Interviewer: The target is a bacterial phosphoesterase, possibly just one domain of it.

Target sequence: MKIGVLSDTHLHSLDAGSKLASKLLNGPFTDVDVILHAGDCVFTDLENCFYPIPWYGVRGNMDVGQATLPVSRVLDLGGKKIGMIHGWGSGCDIETHVLDYFADCHLDVLIFGHSHRPVCRQLNNMLLLNPGSPTDRRSAPYHTVALLNIESDAVTAEIIRIDNRVTSKHYEKG

Starting minibinder: SERREYLEKLLALLIEYFNHFRRLHIKAVHRYVVEGDHSKESLRKVEKFGAFVVKLAERIAEVIRQLQ

Predicted starting complex, target first:
Amino acid sequence: MKIGVLSDTHLHSLDAGSKLASKLLNGPFTDVDVILHAGDCVFTDLENCFYPIPWYGVRGNMDVGQATLPVSRVLDLGGKKIGMIHGWGSGCDIETHVLDYFADCHLDVLIFGHSHRPVCRQLNNMLLLNPGSPTDRRSAPYHTVALLNIESDAVTAEIIRIDNRVTSKHYEKG
Amino acid sequence: SERREYLEKLLALLIEYFNHFRRLHIKAVHRYVVEGDHSKESLRKVEKFGAFVVKLAERIAEVIRQLQ
């Protein structure tokens, strides 16, 4: 099972959402079975840009008025338990907060967002994953998404850079 | 109107996706039938992309009705 993971897209129109979706569906998300969005979608119809792929989202800080979006989810996908929450706070406090939030849950994967910084690391028997942002990288060096692969005996993920490849001729001396 | 412009853009997007997943479905069927890959994963792709094409066709018809 392949799962496309996004967060912090901060998009405001169908046109912007469809451009992102086209790029992902013709690239790293070509054969994904499910899309997970860890919050700050902002554009409520971003899910329509990925139709008909199954979509699960959580509420981010900028998703004001999204009463139907849950604060968190625990999903069973491919026989694995995946917790998802946007997160809050700043700096290293964000990871502490999301870990504490799910402290009483057995999870194979914990997905969060908020920082716009990609994270992919093993924490004991759990994969900790932040896909970064495909559209608003802030201080991160690249715009990113993640792929999560679930097999019967394995859970793996990778952070995927989705910036257009900048040729060496476009870099500036200085 | 803004609603009509939105629906026209959505329809164009759905048609693009219909063509995209139809191509993937054709490739999956070819792999299963012609190339002889009868694995569980190969069959799963035939079924998944086929279901996506059906869902897109139904959604396209809904949007067309809303534009009338």

All structures and binding effects here are predicted by computation, not measured in a laboratory.

The first trial is F52W, in the binder's second helix, where F52 rests against the target's loop residues P52, I53 and P54. Might this variant be expected to bind more poorly?

Designer: No, it should bind better, and it becomes the best design so far. W52 meets the same residues, and its larger ring probably covers that nonpolar patch more fully. The gain comes even though binder K45 loses its salt bridge to target D31.

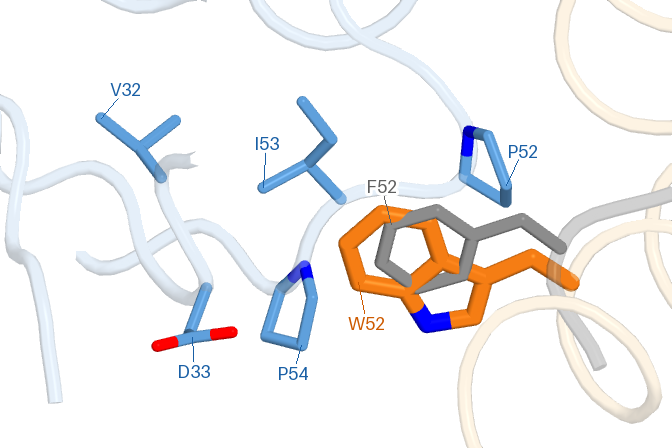
F52W beside target D33, P52, I53 and P54, with the old side chain gray, the new one orange and the target's residues blue. In every panel, a dashed line is a polar contact in that particular model; the discussion ignores those that don't recur across predictions.

Interviewer: One turn along that helix, binder L56 sits against target Y51 and P52. Pick the word for the L56Y variant's predicted binding: stronger or weaker?

Designer: Weaker, by a wide margin, so L56 stays. The variant has no reliable predicted placement on the target, so I can't describe new contacts. Tyrosine may be too bulky for the space leucine fills.

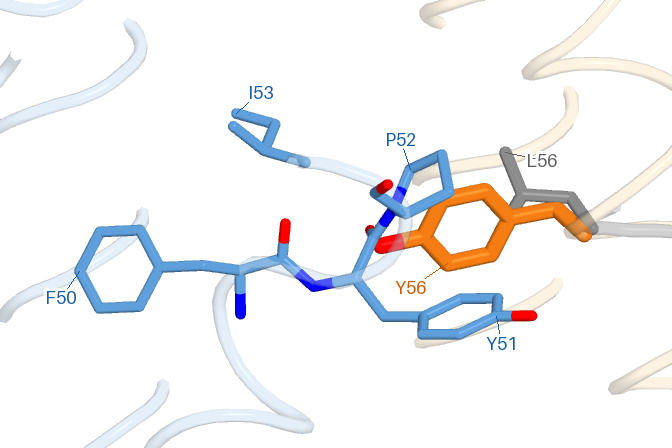
L56Y laid onto the earlier design's pose, near target F50, Y51, P52 and I53.

Interviewer: In the binder's first helix, H20 has no consistent contact with the target. Tell me whether H20F affects predicted binding.

Designer: It seems to: binding improves, and F20 joins W52 in the best design so far. The new ring only grazes target N26, which hardly explains the gain. A more hydrophobic side chain may suit this edge of the interface.

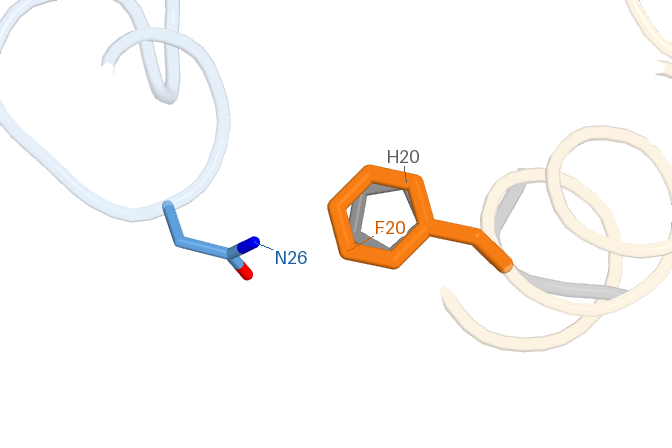
H20F shown with target N26.

Interviewer: Binder Y17, also in the first helix, lies against target L25 and C49 and hydrogen bonds to the C49 backbone. Can I order Y17R without worrying about losing binding?

Designer: Going by the prediction, yes: binding should improve greatly, and R17 is carried forward. It retains the L25 contact and the backbone bond, and adds a hydrogen bond to target S22. Elsewhere, binder L13 gains contact with target L14, while binder Y6 loses its bond to target N48. My inference is that arginine bridges the target's helix and the C49 backbone better than tyrosine does.

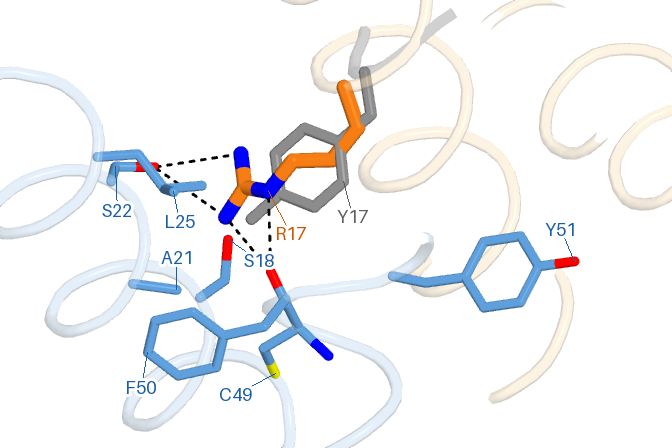
Y17R among target S18, A21, S22, L25 and C49.

Interviewer: Earlier in that helix, binder K9 touches target D15 and forms a salt bridge with it. Should K9R be considered a predicted downgrade from the best design so far?

Designer: No, essentially a lateral move, so K9 stays. Arginine makes the same salt bridge, and binder Y6 regains its hydrogen bond to target N48, without any clear benefit.

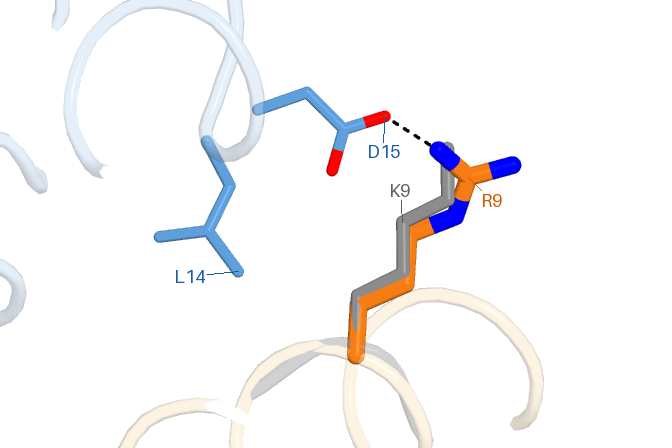
K9R beside target L14 and D15.

Interviewer: In the second helix, binder R59 now hydrogen bonds to target N48 and leans on target Y51. Is R59I predicted to be an improvement?

Designer: No, a step backward, and we keep R59. Isoleucine still meets Y51, but its hydrocarbon side chain cannot hydrogen bond to N48. Binder Y6, K9 and L13 also lose close contact with target D45, D15 and L14, respectively. Arginine's long reach and polar tip may help seat this whole end of the binder.

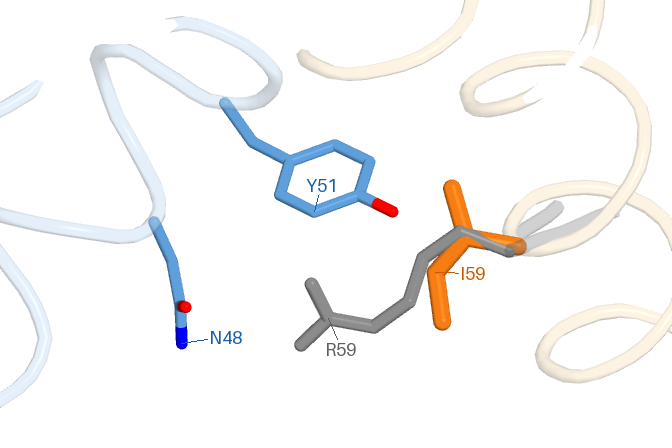
R59I with target N48 and Y51.

Interviewer: Binder K55, in the same helix, lies along target Y51 and P52. Might K55I be expected to bind more poorly?

Designer: No, binding should be similar, and the swap is left out. Isoleucine touches the same residues. Lysine probably uses the hydrocarbon part of its side chain here, which isoleucine can replace.

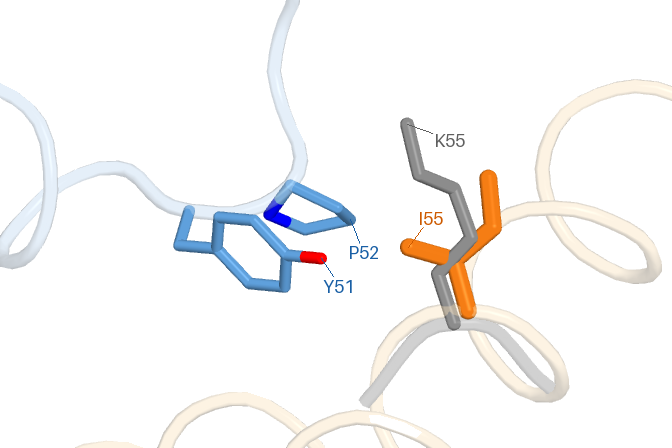
K55I next to target Y51 and P52.

Interviewer: Binder E16, in the first helix, only skims target S18 and S22. Is predicted binding stronger or weaker with E16H?

Designer: Neither; about equal, so E16 remains. Histidine makes no lasting contact with the target, which suggests that the glutamate's light touch contributes little.

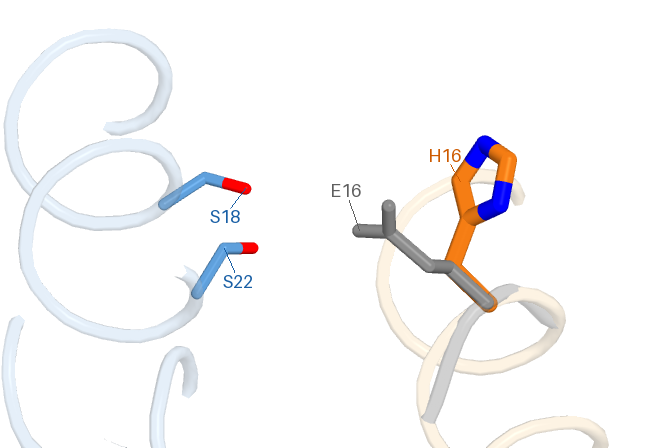
E16H near target S18 and S22.

Interviewer: The next trial returns to binder K9, the salt bridge partner of target D15. Does K9M affect binding in the prediction?

Designer: It doesn't appear to, and we stay with lysine. Uncharged methionine gives up the salt bridge and merely brushes target L14. That bridge may be worth little because water competes well for exposed charges.

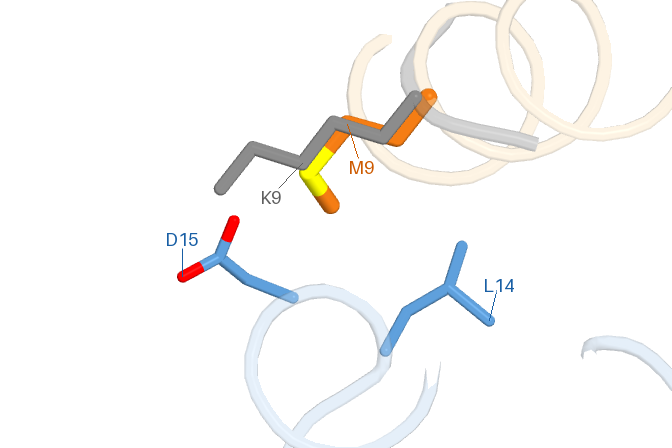
K9M shown with target L14 and D15.

Interviewer: L56Y comes up again, now in a binder carrying F20 and R17. Binder L56 still rests on target Y51 and P52. Can I order it without worrying about losing binding?

Designer: No, predicted binding drops sharply again, and the swap is dropped. This time there is a pose to inspect: tyrosine touches both residues and hydrogen bonds to the Y51 backbone. But binder L13, L14 and F21 lose their respective contacts with target L14, Y51 and P52. Binder R17 and F20 settle against target A21 and N26, and binder E41 comes near the likewise negative target D31. The larger ring seems to push the binder out of its former fit.

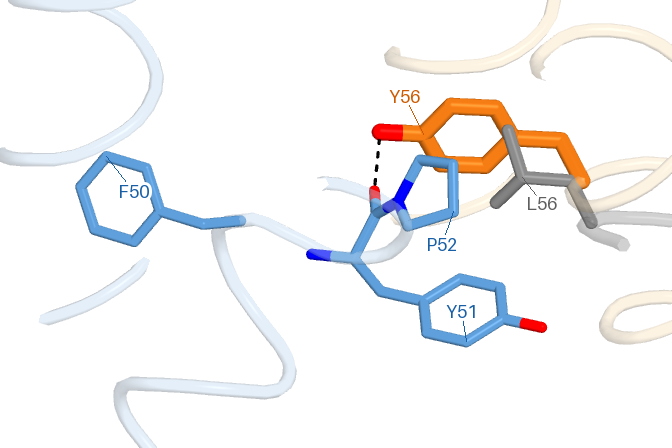
L56Y beside target F50, Y51 and P52.

Interviewer: K9A trims the binder lysine that pairs with target D15 down to a methyl group. Should we expect a downgrade?

Designer: No, the prediction is about level, and K9 is retained. Alanine makes only glancing contact with target L14. With arginine, methionine and alanine all matching lysine, neither charge nor length seems important here.

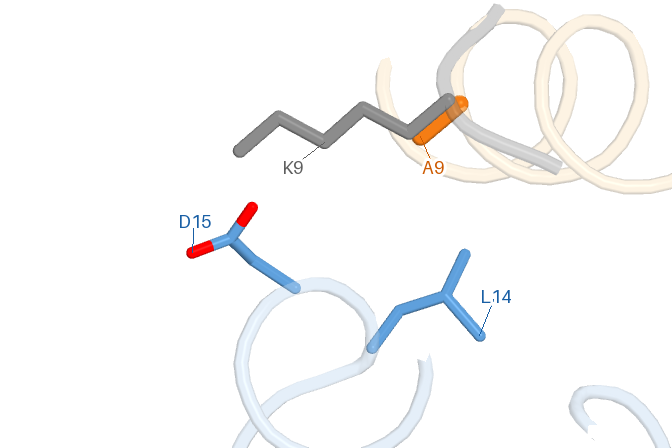
K9A near target L14 and D15.

Interviewer: Binder K45, in the second helix, is now only just in touch with target D31. Would you let me know whether K45R is predicted to improve on the best design so far?

Designer: No, it is roughly equal, so K45 stays. Arginine restores a salt bridge to D31, while binder K48 gains a hydrogen bond to the D31 backbone and binder Y6 bonds to target N48. These added polar contacts may only repay the cost of shedding water.

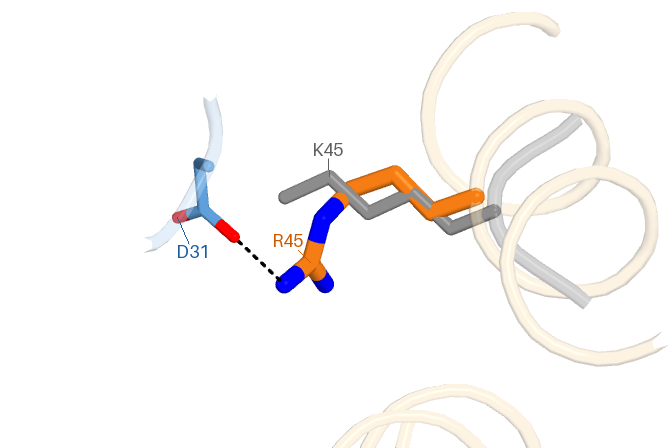
K45R with target D31.

Interviewer: Now L56R, again replacing the binder leucine that sits against target Y51 and P52. Might it be expected to bind more poorly?

Designer: Yes, much poorer binding is expected, and L56 holds its place. Arginine hydrogen bonds to the Y51 backbone but loses leucine's snug nonpolar contacts. Binder R17 makes new contacts with target S18 and A21, while binder L14 leaves target Y51 and binder K9 loosens against target D15. Tyrosine and arginine are both longer than leucine and have polar tips, so I infer that this spot prefers something compact and hydrophobic.

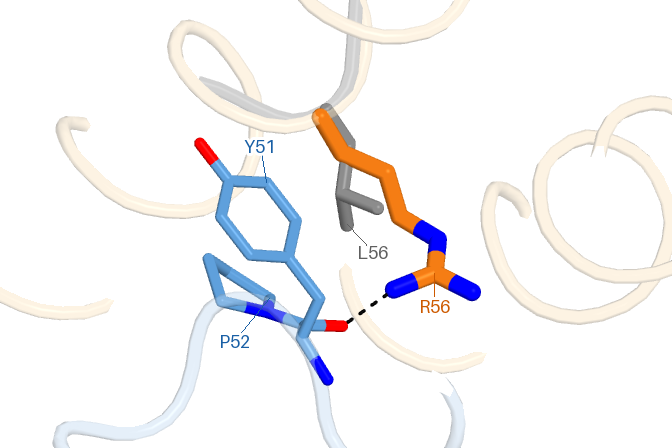
L56R next to target Y51 and P52.

Interviewer: Next door, binder K55 touches those same target residues, Y51 and P52. Stronger or weaker predicted binding for K55L?

Designer: Neither; about the same, and lysine is kept. Leucine preserves those contacts, as isoleucine does. Position 55 apparently needs no charge, and gains nothing from being more hydrophobic.

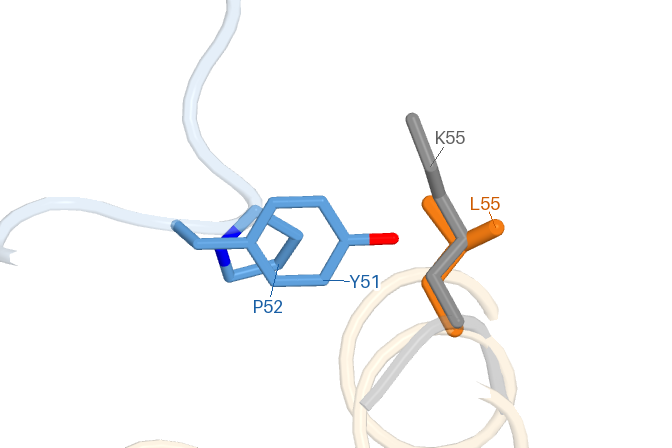
K55L alongside target Y51 and P52.

Interviewer: The binder's own L14, in the first helix, contacts target Y51. Tell me whether L14W changes predicted binding.

Designer: It doesn't appear to, so the swap is set aside. Tryptophan keeps Y51, reaches target N48 and hydrogen bonds to its backbone, and binder L10 picks up target L14. However, binder R59 loses its bond to N48, and binder L13 loses target L14. The gains and losses plausibly cancel.

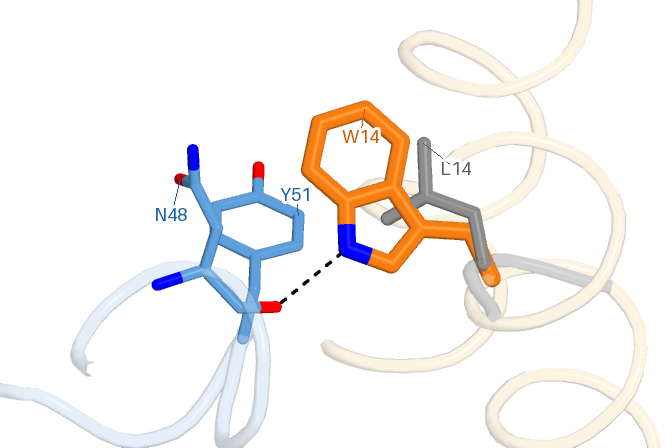
L14W with target N48 and Y51.

Interviewer: Binder R17 touches target L25 and hydrogen bonds to target S22 and the C49 backbone. Can I order R17W without fear of losing binding?

Designer: Yes, predicted binding holds steady, though R17 stays in the best design so far. Tryptophan keeps the backbone bond and lies against target A21, S22 and L25, while binder L13 loses target L14. So neither arginine's charge nor its hydrogen bond to S22 looks essential. Both side chains reach S22 while bonding to C49, which may be their advantage over tyrosine.

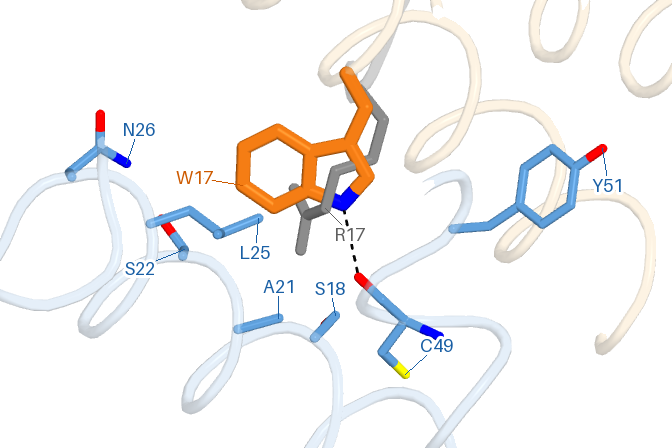
R17W among target A21, S22, L25 and C49.

Interviewer: Binder F21, a turn further along the first helix, rests on target P52 and I53. Should F21N be considered a downgrade?

Designer: Yes, a predicted downgrade, so F21 remains. Asparagine scarcely reaches P52 and loses I53. Binder F20 also loses the contact it now has with target L25, and binder L13 parts from target L14. A small polar side chain probably leaves the hydrophobic patch poorly covered.

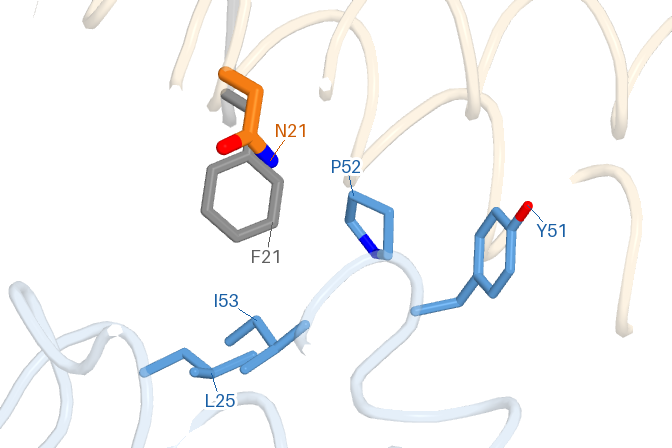
F21N near target L25, Y51, P52 and I53.

Interviewer: Binder E41, in the second helix, has no persistent contact with the target. Is E41D predicted to be an improvement?

Designer: No, roughly equal, and E41 stays. Aspartate keeps the charge on a shorter side chain and doesn't engage the target either.

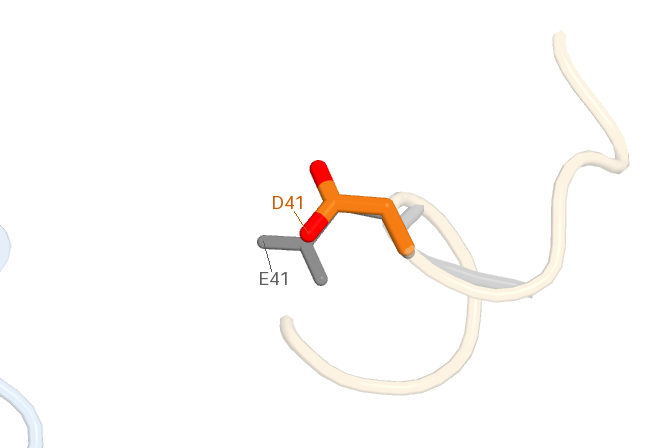
E41D, with no target residue close enough to be drawn.

Interviewer: Which design is best overall?

Designer: The one carrying F52W, H20F and Y17R. It has a confidently modelled interface and is predicted to bind far better than the starting design.

Final sequence: SERREYLEKLLALLIERFNFFRRLHIKAVHRYVVEGDHSKESLRKVEKFGAWVVKLAERIAEVIRQLQ

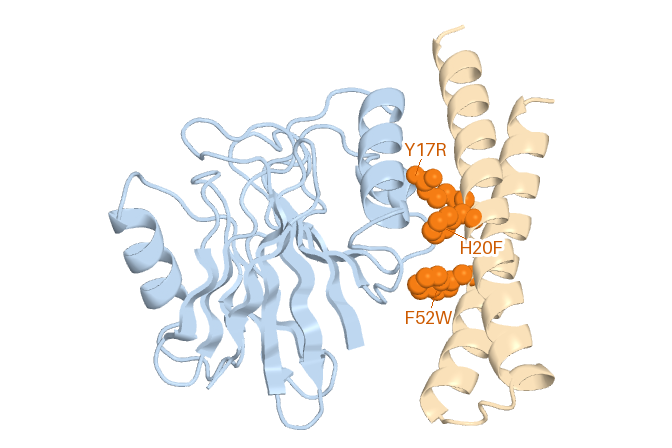
The whole final complex, with the target pale blue, the binder pale orange and the side chains that differ from the start as orange spheres.

Interviewer: What does this target want from a binder?

Designer: The predictions favor hydrophobic cover for the target's loop from Y51 to P54: tryptophan at binder position 52, phenylalanine at 21 and leucine at 56. At binder position 17 they favor arginine or tryptophan, which reach target S22 and L25 while hydrogen bonding to the C49 backbone. They also prefer phenylalanine at 20, beside target L25, and arginine at 59, which touches target Y51 and bonds to N48.

Binder positions 9, 14, 16, 41, 45 and 55 tolerate the swaps tried, and salt bridges to target D15 or D31 bring no clear predicted gain. Binder R44 and K48 pair with target D33, and Y6, L10 and L13 add contacts from the first helix, but no trial swaps them. The predictions argue against a small polar residue at 21, against losing the polar reach of R59, and most strongly against a long or bulky side chain with a polar tip at 56.